# An antibody Fv against a Rieske domain protein

The starting design is an antibody Fv modelled against the strands and loops of a Rieske domain-containing protein from Thermodesulfobacteriota. All structures and binding effects here are computed, not measured.

Target: MPKNIKQKKQKKRKNPDLNRRRLLGGSGKGIWYLALLGIFYPLLRFVNFAIPKKPRKVRVETDIPPGGFYIGADFVVFANAKKVWAVSRTCTHLGCKLAYNETKRELICPCHHSIFSKAGKRLAGPAKLDLPRYKVNKTANKPGYVVII

Starting Fv: VH: EVQLQESGPSLVKPSQTLSLTCSVTGDSDSKYSWSWIRKFPGNKLEYMGYILGKEHTFYHPSLKSRISITRDTSKNQYYLQLNSVTTEDTATYYCAREPLDYWGQGTSVTVSS VL: DIVLTQSPATLSVTPGDSVSLSCRASQSIASTLHWYQQKSHESPRLLIKYASTRLSGIPSRFSGSGSGTDFTLSINSVETEDFGMYFCQQVALLPTTFGGGTKLEIK

The predicted pose of the binder on its target:
């Protein structure tokens, strides 16, 4: 088992010349700071990674007729006569991208077959949460929309 | 490690029912969807449908009146049944695991009188 | 249904050439496109999922790019084992559909 390897590492490097260590003592603060960065950098990355992402705006550069849809990377935009809205395409079970079934007007996960309505409501399958819904704003002087995630 | 193998007749007469079996060995899990795909002469691929669990199916709309996909979980087997075949159903038939990362070897089926 | 149009239908190349295969969707599918290789007398093999994510075990000479309606599979320095058919597939709208394929053959 590899445990025995650790015990032997110090033999080759047996206590190095203490004079060399003392000669490097003036630069030891720099090494200390680099070591602290090495310890805390993963923690700082973890904290920053865990911070909720700020809302972002995604442009959809085409108009959607009533009854139509647009498939984006992270959402589907739906339209009817009165409104335009978006739902997440990321399954709330394990994160697979949802396919749209236009005939049944449902979003379906190809991985484990969670089913959601066009409004994002969970209808069936192993997912337990509804899909997030996103605000959709019409762009004022050009085709399309802005989806606020 | 997952292996799929199609089996069934290589020749079927028009108007008969084509029945194929997909046998799965290795790591098979009831949480996966299992699908049938066929390749026509001329290299056109058509996704026929899938089954998840015992009862959740999807069928290609053009086949919906003729197709049935079922499974026997105790045997790790999946079945394709295609009724009322014509010469246009001549193809190589594949079973696969979603998201189509494992495929069987395929079985060639000719529909001819 | 979403129609996928692959071009060219045939590419004739010498080993060592670099090639690009095109797949165009009839409507936006975002990045929900997969690429398959099928060699003679073999079943299809998934190479690239979600337009650009190479599966484990696939050589790095294969890469995918594109989103929306226009997608490209690139093979950098074709090897003799790469000859065969290449298909794209969309998994954004049911029924899922395949392109007509590009045959990569030796010149």
């Amino acid at each position: 088992m590899p445990k025995n390897i650790k015990q032997k590492k110090q033999k080759k490097r047996k206590n190095p010349d203490l004079n060399r260590r003392r000669l490097l003592g003036g630069s030891g603060k720099g090494i200390w700071y680099l070591a602290l960065l090495g310890i805390f950098y993963p923690l700082l990355r973890f904290v920053n990674f865990a911070i909720p992402k700020k809302p972002r705006k995604v442009r959809v550069e085409t108009d959607i007729p009533p009854g139509g849809f647009y498939i984006g990377a992270d959402f589907v935009v739906f339209a009817n006569a009165k409104k335009v809205w978006a739902v997440s395409r990321t399954c709330t079970h394990l994160g697979c991208k949802l396919a749209y079934n236009e005939t049944k007007r449902e979003l379906i996960c190809p991985c484990h077959h969670s089913i959601f309505s066009k409004a994002g409501k969970r209808l069936a399958g192993p997912a337990k949460l509804d899909l997030p819904r996103y605000k959709v704003n019409k762009t004022a002087n050009k085709p399309g929309y802005v989806v606020i995630i | 490690e997952v292996q799929l193998q199609e089996s069934g007749p290589s020749l079927v007469k028009p108007s008969q029912t084509l029945s194929l079996t997909c046998s799965v060995t290795g790591d098979s899990d009831s949480k996966y969807s299992w699908s049938w795909i066929r390749k026509f002469p001329g290299n056109k691929l058509e996704y026929m449908g899938y089954i998840l669990g015992k009862e959740h199916t999807f069928y290609h709309p053009s086949l919906k009146s003729r197709i049935s996909i079922t499974r026997d979980t105790s045997k790790n087997q999946y079945y394709l049944q295609l009724n009322s075949v014509t010469t246009e159903d001549t193809a190589t038939y594949y079973c696969a695991r979603e998201p189509l990362d494992y495929w069987g070897q395929g079985t060639s089926v000719t529909v001819s009188s | 249904d979403i129609v996928l149009t692959q071009s060219p239908a045939t590419l004739s190349v010498t080993p060592g050439d670099s090639v690009s295969l095109s797949c165009r969707a009839s409507q936006s599918i975002a990045s929900t496109l997969h690429w398959y290789q099928q060699k003679s007398h073999e079943s299809p093999r998934l190479l690239i999922k979600y337009a650009s994510t190479r599966l484990s075990g696939i050589p790095s000479r294969f890469s995918g790019s594109g989103s929306g309606t226009d997608f490209t599979l690139s093979i950098n320095s074709v090897e003799t084992e790469d000859f065969g058919m290449y298909f794209c597939q969309q998994v954004a709208l049911l029924p899922t559909t395949f392109g007509g394929g590009t045959k990569l053959e030796i010149k």

Numbering runs sequentially along each chain, without an antibody scheme. In CDR-L3, light-chain A92 and L94 make backbone-to-backbone hydrogen bonds with target Y100, while L93 between them rests against target F69 and Y100. CDR-L1 reaches target G72, A73 and R89, and CDR-L2 meets target K97. Heavy-chain S33, Y50 and L52 gather around target H113. Each variant is compared with the current lead, initially this design.

## The light-chain loops and their neighbours

The first variant pairs heavy-chain K31→H with light-chain A30→Y. The lysine only grazes target H112, and the alanine lies against target G72 and A73. With these mutations, the Fv is predicted to bind far less tightly. The histidine remains marginal, while the tyrosine keeps A73 but loses G72, and light-chain L93 picks up target I71. A ring may be too bulky so close to the target backbone, though either mutation could be responsible.

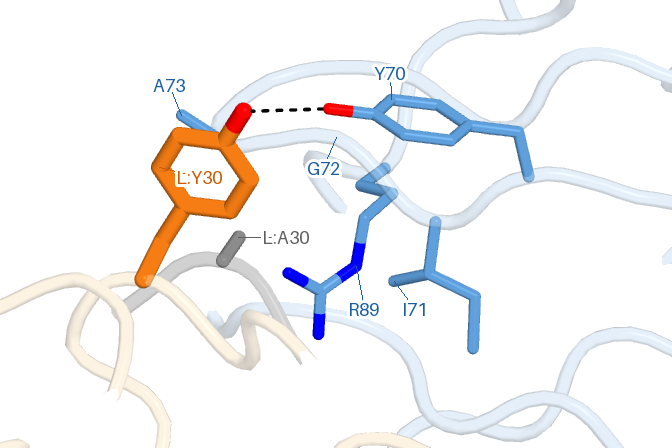
Light-chain A30→Y beside target G72 and A73, with the old side chain gray, the new one orange and target residues blue. In every panel, a dashed line is a polar contact in that particular model; the text goes by what most predictions agree on, which may be fewer bonds.

Light-chain L94→H replaces a leucine that touches target A99, N101 and I108. Following this mutation, the modelled complex is about equally stable, and the lead is unchanged. Histidine preserves the backbone bond to Y100 and the contact with N101, which suggests that packing against A99 and I108 is dispensable.

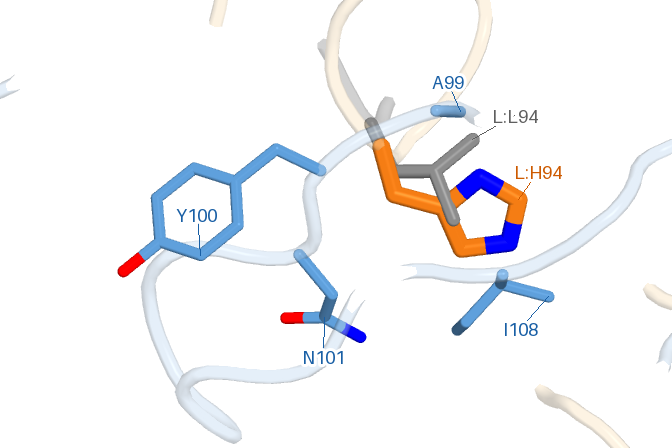
Light-chain L94→H with target A99, Y100, N101 and I108.

In CDR-L2, the Fv is changed by light-chain Y50→I, where the tyrosine leans on target K97. Predicted binding is impaired. Isoleucine still reaches K97, so the contacts alone do not explain the loss. A flat ring may simply suit the lysine better.

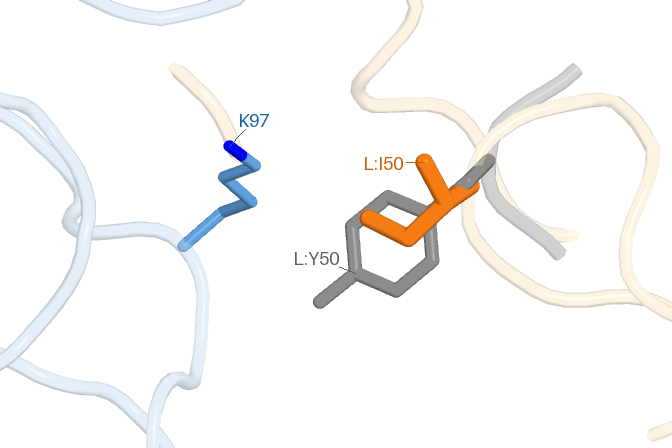
Light-chain Y50→I next to target K97.

Light-chain A30→W and L94→V alter the alanine against target G72 and A73 and the leucine against target A99, N101 and I108. The double substitution reduces predicted affinity. Tryptophan keeps the alanine's partners and hydrogen-bonds to the backbone of target I71, a residue light-chain L93 now touches too. Valine retains the backbone bond and contacts target Y100 and N101. The added contacts seem not to offset the cost of one or both replacements.

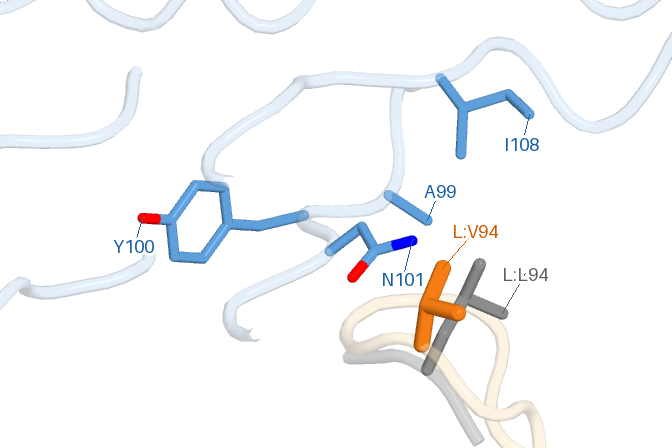
Light-chain L94→V among target A99, Y100, N101 and I108.

Light-chain L94→P changes the same leucine, including the backbone that pairs with target Y100. With proline, the Fv is expected to bind far more weakly. No reliable bound arrangement emerges. Proline has no amide hydrogen and restricts the backbone, so it plausibly disrupts that pairing.

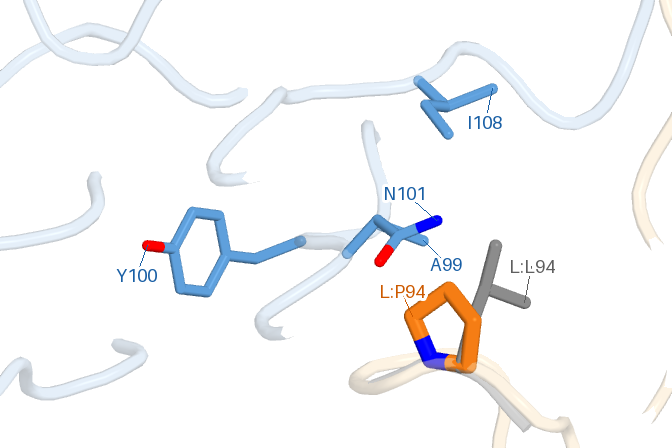
Light-chain L94→P, shown with target A99, Y100, N101 and I108.

Next door, light-chain L93→W enlarges the residue resting on target F69 and Y100. Following this mutation, the computed complex is far less stable. The Fv cannot be placed with confidence. An indole probably needs more room than exists between the two backbone anchors.

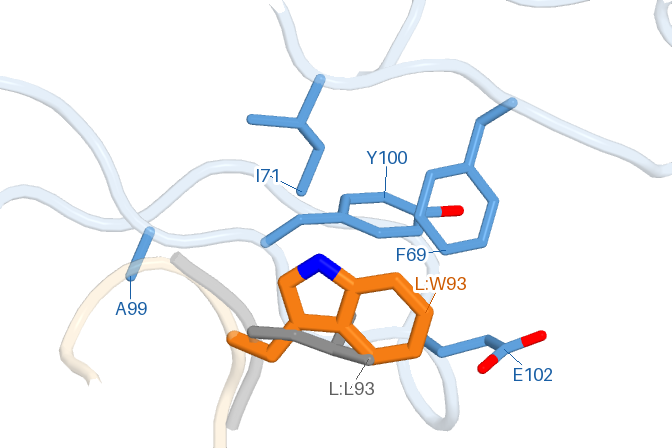
Light-chain L93→W with target F69, I71 and Y100.

The Fv next takes heavy-chain Y50→R, at a ring touching target H113, together with light-chain L93→Y, at the leucine on target F69 and Y100. What follows is a large predicted impairment. Again there is no dependable pose. The result fits a dislike of large rings at light-chain 93, but a positive charge beside target H113 could also contribute.

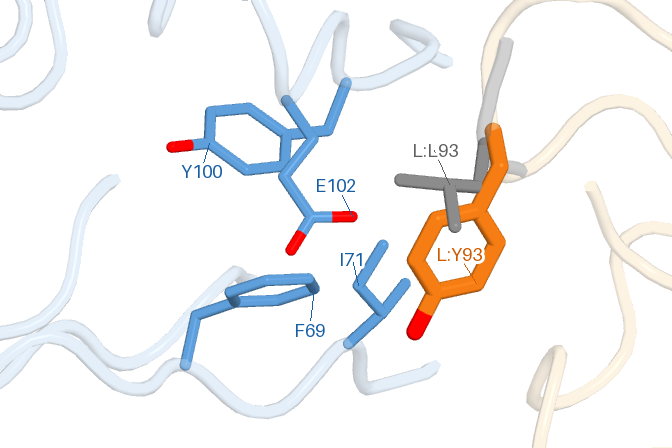
Light-chain L93→Y with target F69, I71, Y100 and E102.

Light-chain L94→R puts a long, charged side chain where leucine meets target A99, N101 and I108. The substitution lowers computed affinity. Arginine keeps the backbone bond, contacts N101 and I108, and even adds a hydrogen bond to target H113. Partly burying its charge and restraining its flexible chain may cost more than that bond returns.

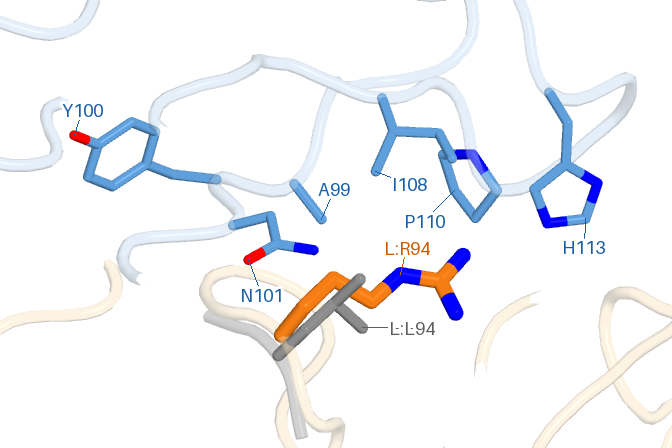
Light-chain L94→R with target Y100, N101, I108 and H113.

Light-chain I29→L and Y50→K change an isoleucine that just brushes target R89 and the tyrosine on target K97. With both, the Fv is predicted to bind much less tightly. The leucine only skims target I71 and R89, and light-chain L93 gains I71, but the new lysine finds no lasting partner. Losing the ring and bringing like charges together is a reasonable explanation, although the two mutations are not separated.

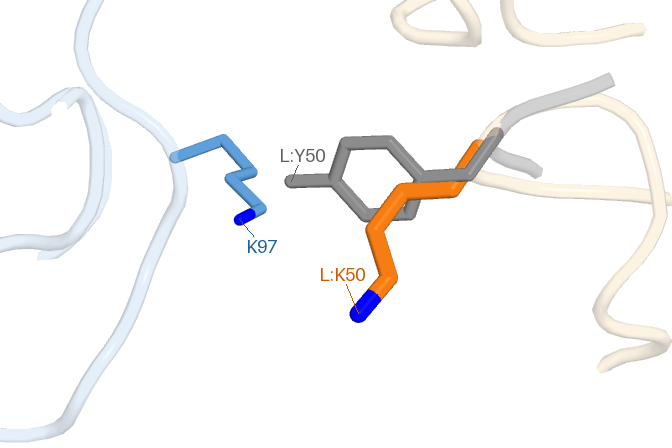
Light-chain Y50→K and target K97.

## The heavy chain around target H113, and CDR-L3

Heavy-chain L52→Y replaces a CDR-H2 leucine that sits against target H113. Following this mutation, the modelled complex is more stable, and the variant becomes the current lead. Tyrosine touches the same histidine, so the gain may come from a broader, ring-against-ring fit.

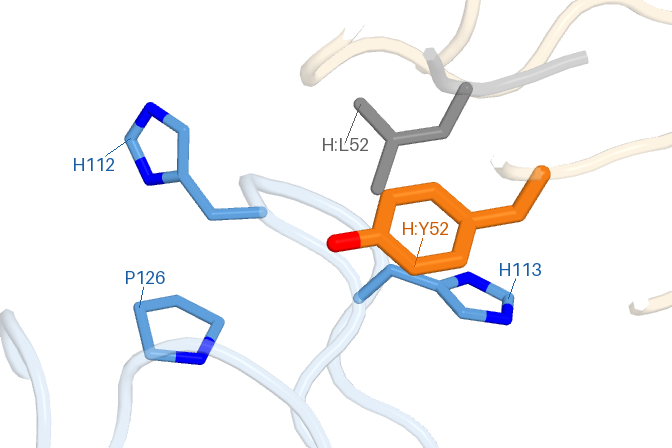
Heavy-chain L52→Y near target H112, H113 and P126.

On this lead, light-chain L94→F replaces a leucine that now contacts target N101 while holding its backbone bond to Y100. The predicted consequence is impaired binding. Phenylalanine keeps both interactions and reaches target A99 and I108, while light-chain V91 gains target P110. These contacts do not account for the loss; perhaps the larger ring strains the loop's fit.

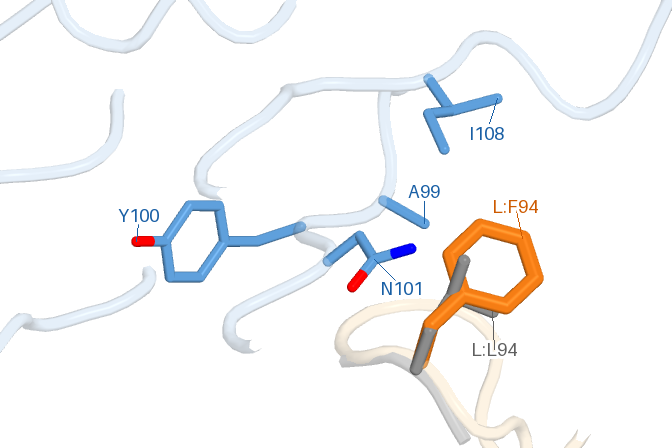
Light-chain L94→F beside target A99, Y100, N101 and I108.

Heavy-chain Y50→W comes with light-chain L93→V, changing the ring on target H113 and the leucine on target F69 and Y100. The pair enhances predicted affinity, and both join heavy-chain Y52 in the current lead. Tryptophan stays on H113, valine settles against target F69 and I71, and light-chain Q27 also reaches F69. Meanwhile, heavy-chain F58 loses target N101 and light-chain Y50 loses target K97. A wider ring at the histidine and a more compact residue in CDR-L3 could each help, but their contributions cannot be told apart.

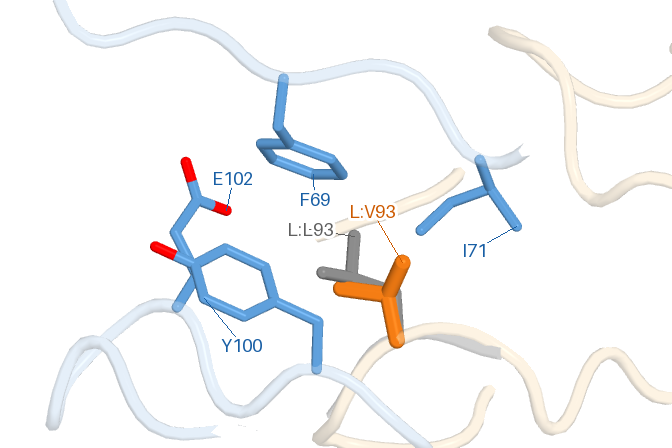
Light-chain L93→V with target F69, I71 and Y100.

Light-chain A92→Y enlarges the alanine that touches target I71 and pairs with the Y100 backbone. With tyrosine there, the Fv is expected to bind far less tightly. Its position on the target becomes uncertain. The space probably accommodates a methyl group but not a ring, which would force the paired backbones apart.

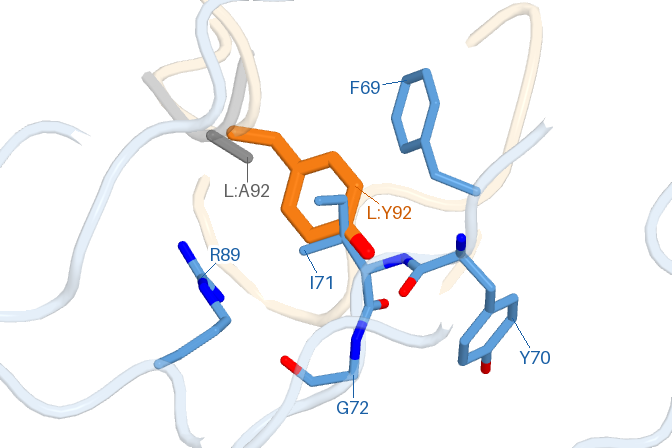
Light-chain A92→Y laid onto the earlier design's pose, with target F69, Y70, I71, G72 and R89.

Heavy-chain S33→Y and light-chain T32→S change two hydroxyl-bearing residues, hydrogen-bonded to target H113 and R89 respectively. Following these mutations, the computed complex is more stable, and both enter the current lead. The tyrosine still bonds to H113, adds a bond to the backbone of target C109, and lies against target P110 and H113. The serine preserves the R89 bond, while light-chain L94 loses a contact with target A99. The tyrosine's longer reach is an attractive explanation, but neither mutation is tested alone.

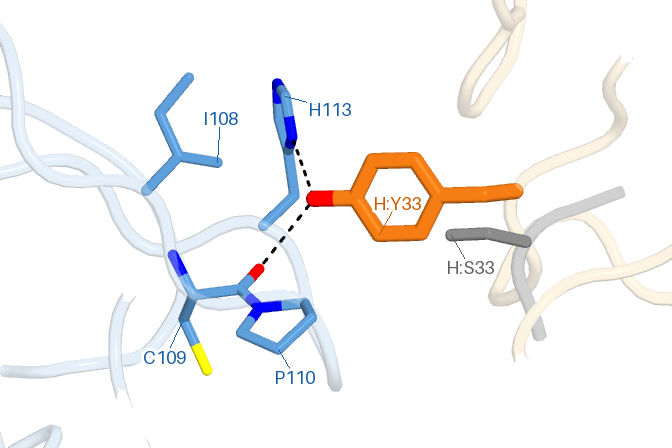
Heavy-chain S33→Y with target I108, C109, P110 and H113.

The Fv is then changed by heavy-chain F58→H and light-chain L94→G. In the current lead both original residues touch target N101, and the leucine also pairs with the Y100 backbone. Predicted binding suffers greatly, so neither mutation is kept. No trustworthy pose remains. Glycine may loosen CDR-L3 as well as removing its side-chain contact, and the more polar histidine may add to the loss.

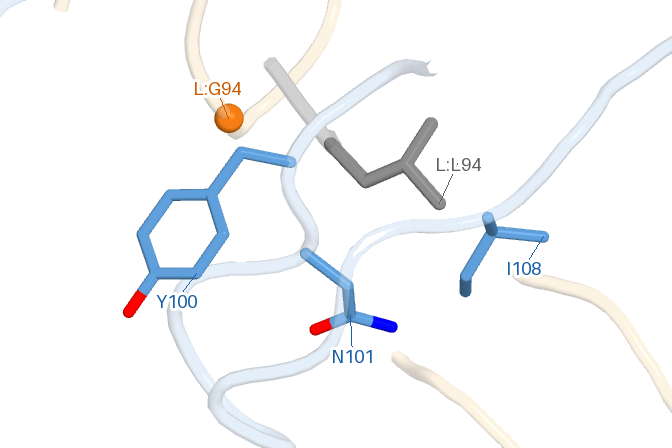
Light-chain L94→G with target Y100, N101 and I108.

## The whole interface

The best design carries heavy-chain S33→Y, Y50→W and L52→Y with light-chain T32→S and L93→V. It is predicted to bind far better than the start, and its interface is confidently modelled.

Final Fv: VH: EVQLQESGPSLVKPSQTLSLTCSVTGDSDSKYYWSWIRKFPGNKLEYMGWIYGKEHTFYHPSLKSRISITRDTSKNQYYLQLNSVTTEDTATYYCAREPLDYWGQGTSVTVSS VL: DIVLTQSPATLSVTPGDSVSLSCRASQSIASSLHWYQQKSHESPRLLIKYASTRLSGIPSRFSGSGSGTDFTLSINSVETEDFGMYFCQQVAVLPTTFGGGTKLEIK

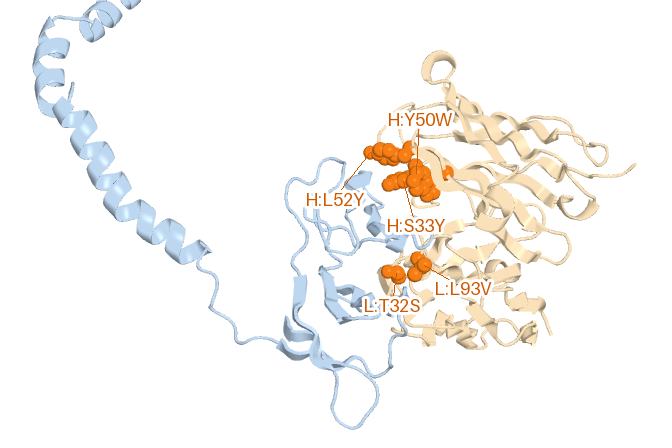
The final complex, with the target pale blue, the Fv pale orange and side chains that differ from the start as orange spheres.

The predictions favor aromatic side chains around target H113. Heavy-chain Y33, W50, Y52 and H56 all contact it, and the two tyrosines also hydrogen-bond to the target backbone, Y33 at C109 and Y52 at H112. This is where added bulk appears useful.

In CDR-L3 they favor modest side chains that preserve the backbone pairing with target Y100: alanine at light-chain 92 against target I71, a compact aliphatic residue such as valine at 93 against F69 and I71, and leucine at 94 against N101. Histidine at 94 does about as well in the starting design. Around these anchors, the best design keeps heavy-chain F58 on target N101 and a small hydroxyl residue at light-chain 32 for target R89, while light-chain Q27, S28 and A30 follow the target from F69 to G72.

The predictions argue against large rings at light-chain 92 and 93, and against proline, arginine or phenylalanine at 94. Light-chain Y50 is better retained than replaced by isoleucine, even though its target K97 contact is absent from the final model. Evidence against rings at light-chain 30, lysine at light-chain 50, valine or glycine at light-chain 94 and arginine at heavy-chain 50 is less direct, because it comes from paired mutations. Across the light chain, predicted affinity seems to depend more on an undisturbed fit than on extra contacts.